Engineer: This site offers an exposed strand edge, lysines and a partly nonpolar helix face, so a binder has to satisfy backbone hydrogen bonds while fitting both greasy and charged neighbours. The target is bacterial stage V sporulation protein S.

Target sequence: MEKVLKVSSKSNPASVAGAIAGIIHERGNTEIQVIGAGALNQAIKAIAIARGFVAPSGINLVFIPAFRDVKVNNESRTAIKLIINSRKRR

Starting minibinder, 87 residues: MEEYNYYAYIRLRIEDEDGNVEYEEFAVAVQAPSIEDVPDEVIEELKNLGYDPEDYDKGNLKILKVYRYDDDGNVLEEYDNVEVKYR

How do they meet?

Analyst: Every structure and binding effect here is computed, not measured. A27, on the binder's second strand, pairs its backbone with target V4 and K6. Binder Y7 and Y69 lie against the target helix around A19, while the binder's helix and following loop reach target S8 and N73. Each step edits the binder and is compared with the baseline, the best design so far.

Engineer: What does the loop edit D72Y do?

Analyst: By the model, binding is about as likely as before. The aspartate only grazes target A21 and F53. Tyrosine rests against F53, but packing elsewhere is both gained and lost, and the baseline stays.

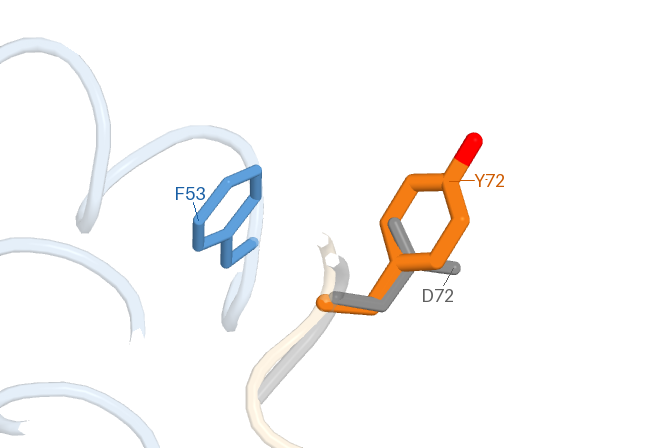
D72Y beside target F53, with the old side chain gray, the new one orange and target residues blue. Throughout, dashed lines are the polar contacts of just the one model drawn; the text follows the consensus of the predictions, so the two can differ.

Engineer: And Y9L, on the first strand?

Analyst: The predicted chance of binding hardly moves. Leucine gives up the tyrosine's packing against target M1 and its hydrogen bond to R27, which suggests that both are dispensable.

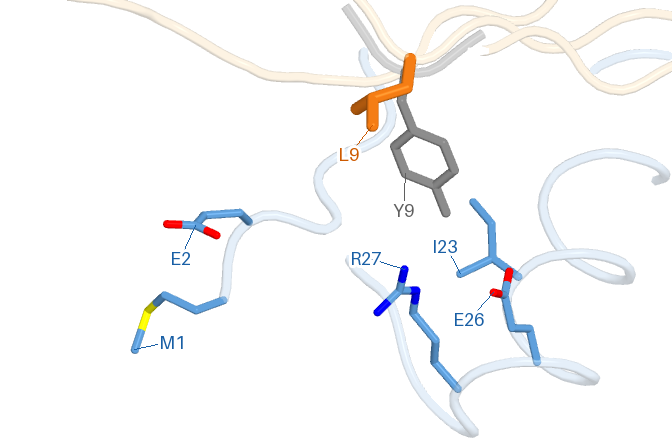
Y9L with target M1, E2, I23, E26 and R27.

Engineer: What about reversing a second-strand charge with E25K?

Analyst: The model finds binding neither more nor less likely. Glutamate only brushes target M1 and E2, and lysine finds no lasting partner, so charge here seems to matter little.

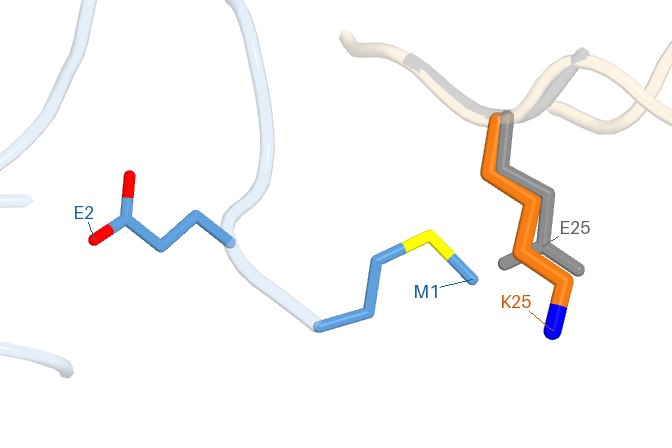
E25K near target M1 and E2.

Engineer: How does Y7S/L49K fare, in the first strand and the helix?

Analyst: It is far less likely to bind, by the model. Binder Y7 covers target A19, G22 and I23, and binder L49 covers target K6, V7 and S8. With both replaced, the binder cannot be placed reliably. Shrinking one and charging the other plausibly spoils nonpolar packing, but this step cannot divide the blame. Neither is kept.

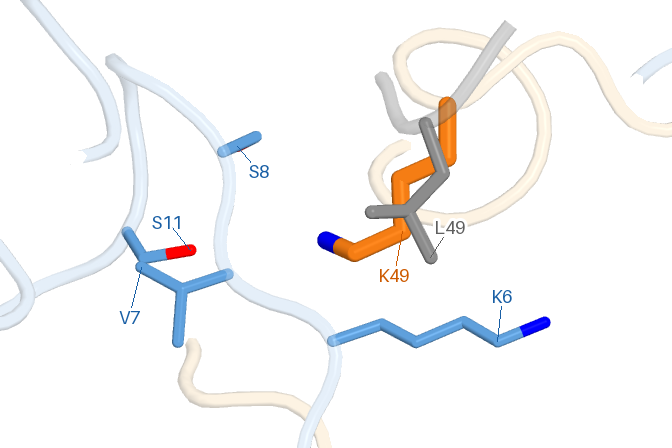
L49K with target K6, V7, S8 and S11.

Engineer: What happens with D52H, in the loop after the helix?

Analyst: Modelled binding is about equally likely. Histidine keeps the aspartate's packing and both hydrogen bonds with target N73, so the negative charge appears unnecessary.

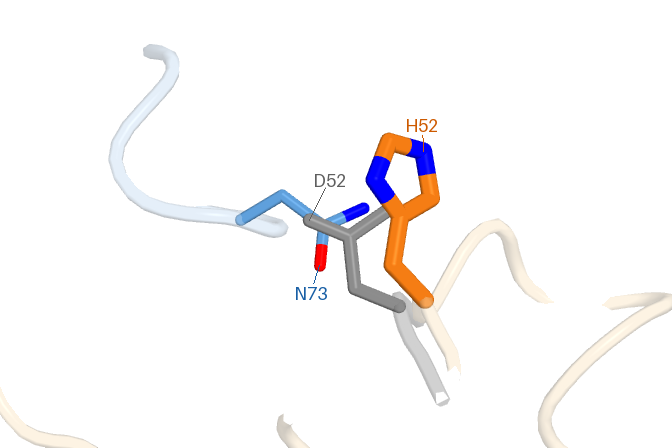
D52H beside target N73.

Engineer: And the pair Y9L/D52K?

Analyst: The prediction stays level with the baseline. Leucine again loses target M1 and R27. Lysine still touches target N73, but the hydrogen bonds to it from binder positions 50 and 52 disappear, at no evident net cost.

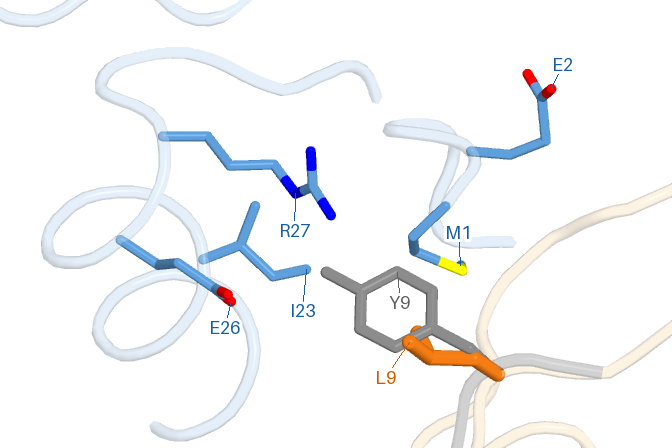
Y9L alongside target M1, E2, I23, E26 and R27.

Engineer: What if G50H adds a side chain to that loop?

Analyst: Binding is no more or less likely in the model. The hydrogen bond to target N73 comes from the backbone, so histidine can supply it as glycine does. Binder L49 loses contact with target V7.

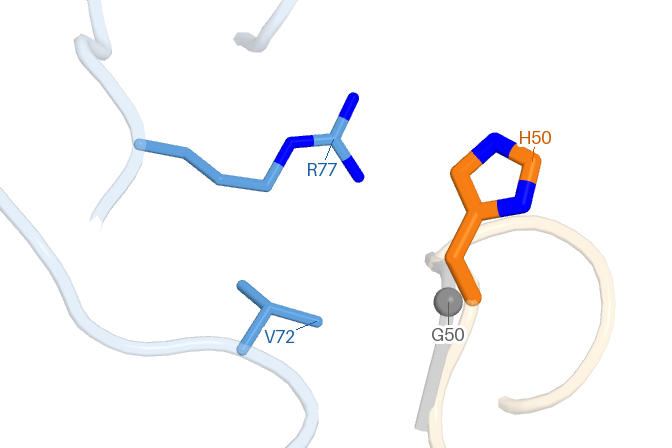
G50H with target V72 and R77.

Engineer: How about Y69F/D72Y, in the third strand and a nearby loop?

Analyst: The computed outlook is essentially unchanged. Without the hydroxyl, F69 loses the hydrogen bonds to target S15 but still lies against G18 and A19. Binder Y72 again meets target F53. The starting design remains the baseline.

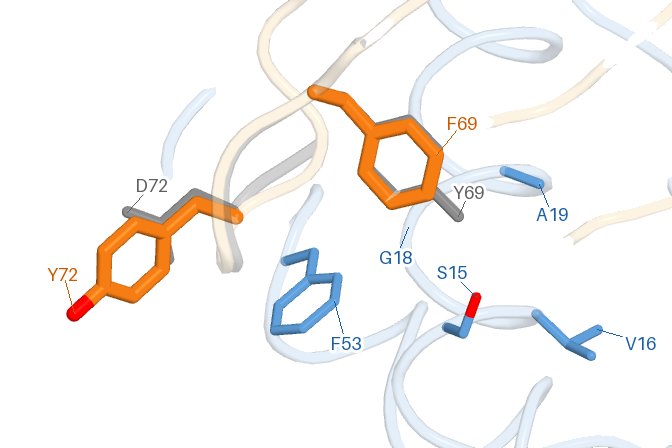
Y69F/D72Y with target S15, V16, G18, A19 and F53.

Engineer: What does A29E do on the second strand?

Analyst: It leaves binding about as likely, by the model. Alanine touches target V16, and glutamate reaches S15 too. Meanwhile, binder Q31 loses target N12 and S15, which may offset the added contact.

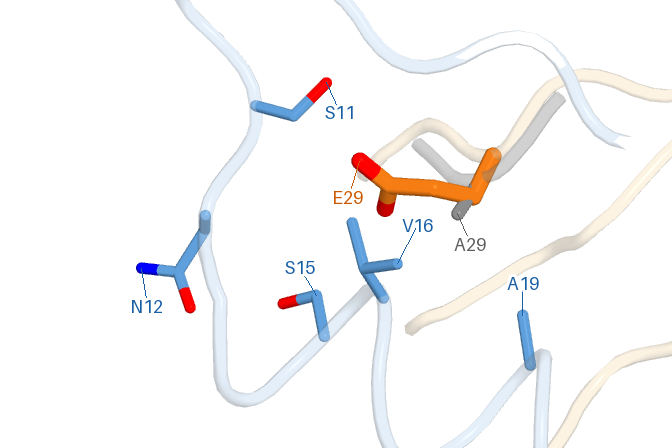
A29E among target S11, N12, S15, V16 and A19.

Engineer: And D52K/Y69F together?

Analyst: This design is more likely to bind, by the model, and becomes the baseline. K52 keeps the packing and backbone hydrogen bond with target N73 but loses the side-chain bond. F69 trades hydrogen bonding to target S15 for packing, keeping G18 and leaving A19. Binder N5 now hydrogen-bonds to that serine, perhaps replacing the hydroxyl, and binder Y9 and E25 reach target E2. Both edits appear in earlier neutral pairs, so neither earns the credit alone.

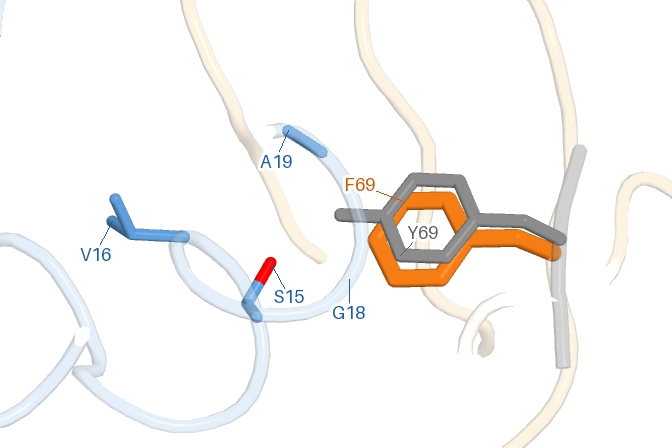
Y69F with target S15, V16, G18 and A19.

Engineer: What comes of E15Y/D16H, on the first strand?

Analyst: Its predicted chance of binding roughly matches the new baseline's. Both acidic residues skim target N74. Histidine forms a hydrogen bond to it, while tyrosine has no stable contact. The pair is not carried forward.

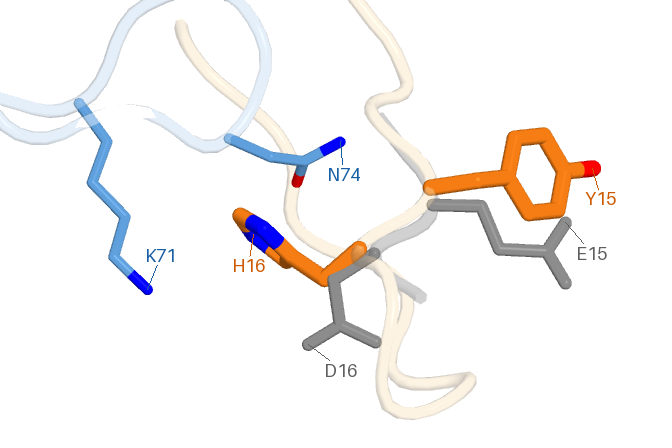
E15Y/D16H near target K71 and N74.

Engineer: What about Y7R, on the same strand?

Analyst: The model rates it more likely to bind, so it joins the baseline. Like tyrosine, arginine lies against target A19 and I23, and although it misses G22, it adds a salt bridge to E26. Its hydrocarbon stem probably serves the nonpolar patch while its charged tip suits the acid beside it.

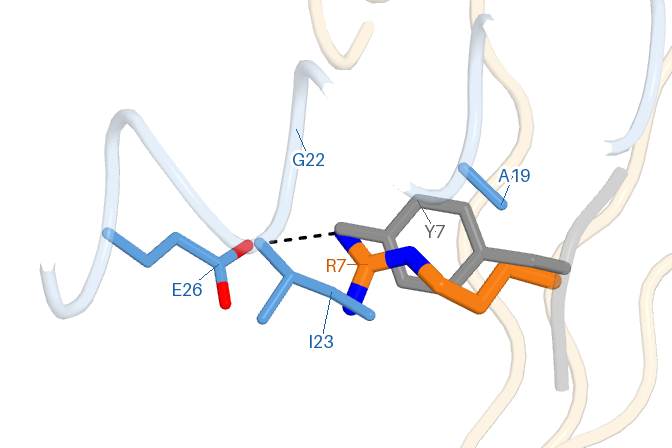
Y7R with target A19, G22, I23 and E26.

Engineer: And Y67F, on the third strand?

Analyst: There is no real shift in predicted binding. Y67 hydrogen-bonds to target E26 in the starting design but has no dependable contact in this baseline, so its hydroxyl probably has little to lose. Phenylalanine only grazes E26 and is not kept.

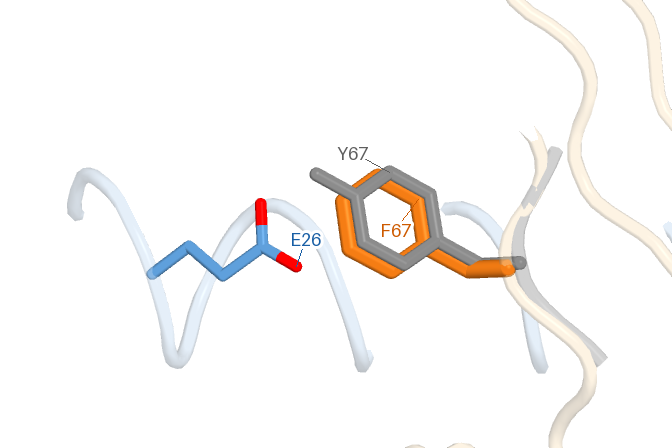
Y67F beside target E26.

Engineer: How does E24K fare, on the second strand?

Analyst: Binding remains about as likely, according to the model, and E24 stays. The salt bridge to target K6 is lost, and lysine merely brushes target K71. Placing a positive charge near lysines might be expected to hurt, and the contacts don't explain why it is tolerated.

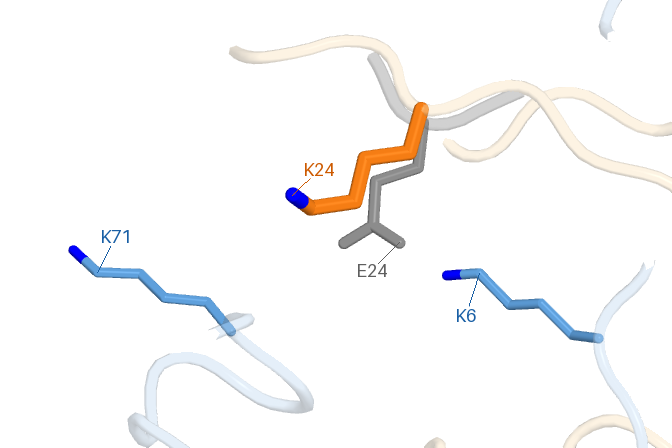
E24K with target K6 and K71.

Engineer: What does A29V do?

Analyst: It makes binding more likely, by the model, and is carried forward. Where alanine touches only target V16, valine meets L5, S15 and V16. A branched nonpolar group seems to fill this space better than alanine or glutamate, neither of which reaches L5. Other shifts may contribute: binder E54 and D55 gain hydrogen bonds to target N73, while binder G50 loses its own and binder Q31 loses its packing.

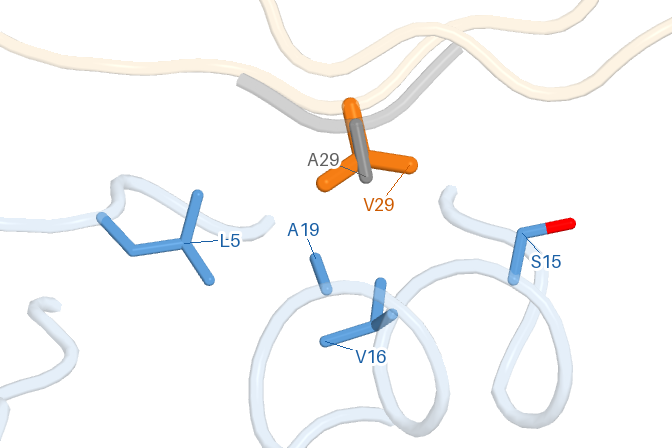
A29V among target L5, S15, V16 and A19.

Engineer: And R7S?

Analyst: By the model, that design is far less likely to bind, so arginine stays. Serine loses target A19, I23 and the E26 salt bridge, and only skims M1. Binder F26 and A27 also lose packing against target V4 and L5. Serine is probably too short to cover the patch that tyrosine and arginine both reach. Y7S could therefore explain the earlier pair's drop, though that does not clear L49K.

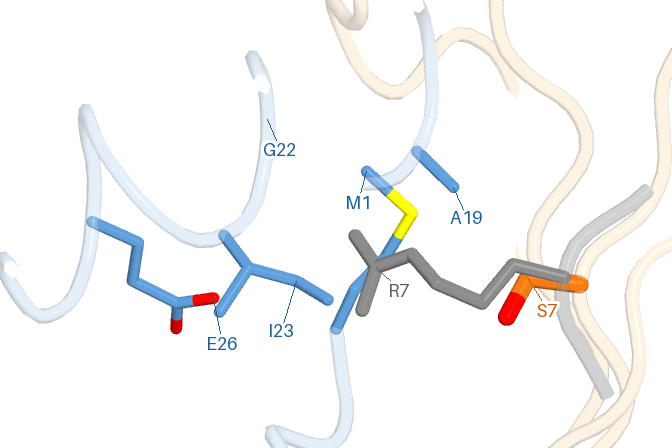
R7S with target M1, A19, G22, I23 and E26.

Engineer: Which design comes out best overall?

Analyst: The one carrying Y7R/A29V/D52K/Y69F. The model finds it far more likely to bind than the start and is confident of its interface.

Final sequence: MEEYNYRAYIRLRIEDEDGNVEYEEFAVVVQAPSIEDVPDEVIEELKNLGYKPEDYDKGNLKILKVYRFDDDGNVLEEYDNVEVKYR

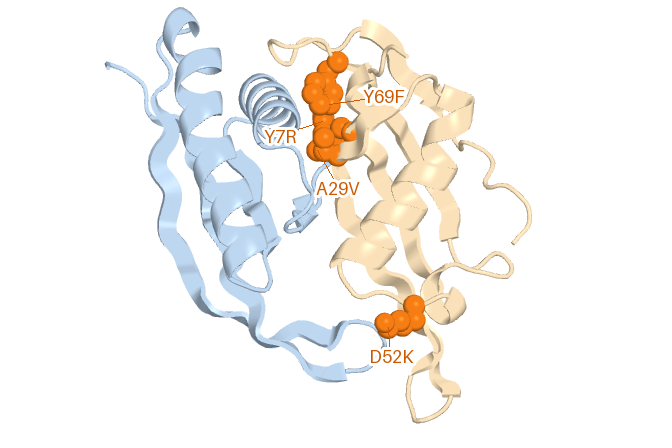
The final complex, with the target pale blue, the binder pale orange and the side chains that differ from the start as orange spheres.

Engineer: So what does this target want from a binder?

Analyst: The predictions favor a paired strand with well-fitted packing beside it. Binder A27 supplies the backbone pairing with target V4 and K6, supported by binder F26, while binder E45 hydrogen-bonds to target S8 and S11, though no step tests those three. Binder position 7 calls for a long side chain over target A19 and I23, with arginine the best tried, probably because it also pairs with E26. Position 29 does best with a compact, branched hydrophobe against target L5 and V16. Lysine at 52 and phenylalanine at 69 are favored as a pair.

The predictions argue against a small polar residue like serine at position 7, and less certainly against replacing leucine 49 with a charge. Reversing the charge at binder 24 or 25, or adding contacts with target F53 or N74, brings no predicted gain in these variants.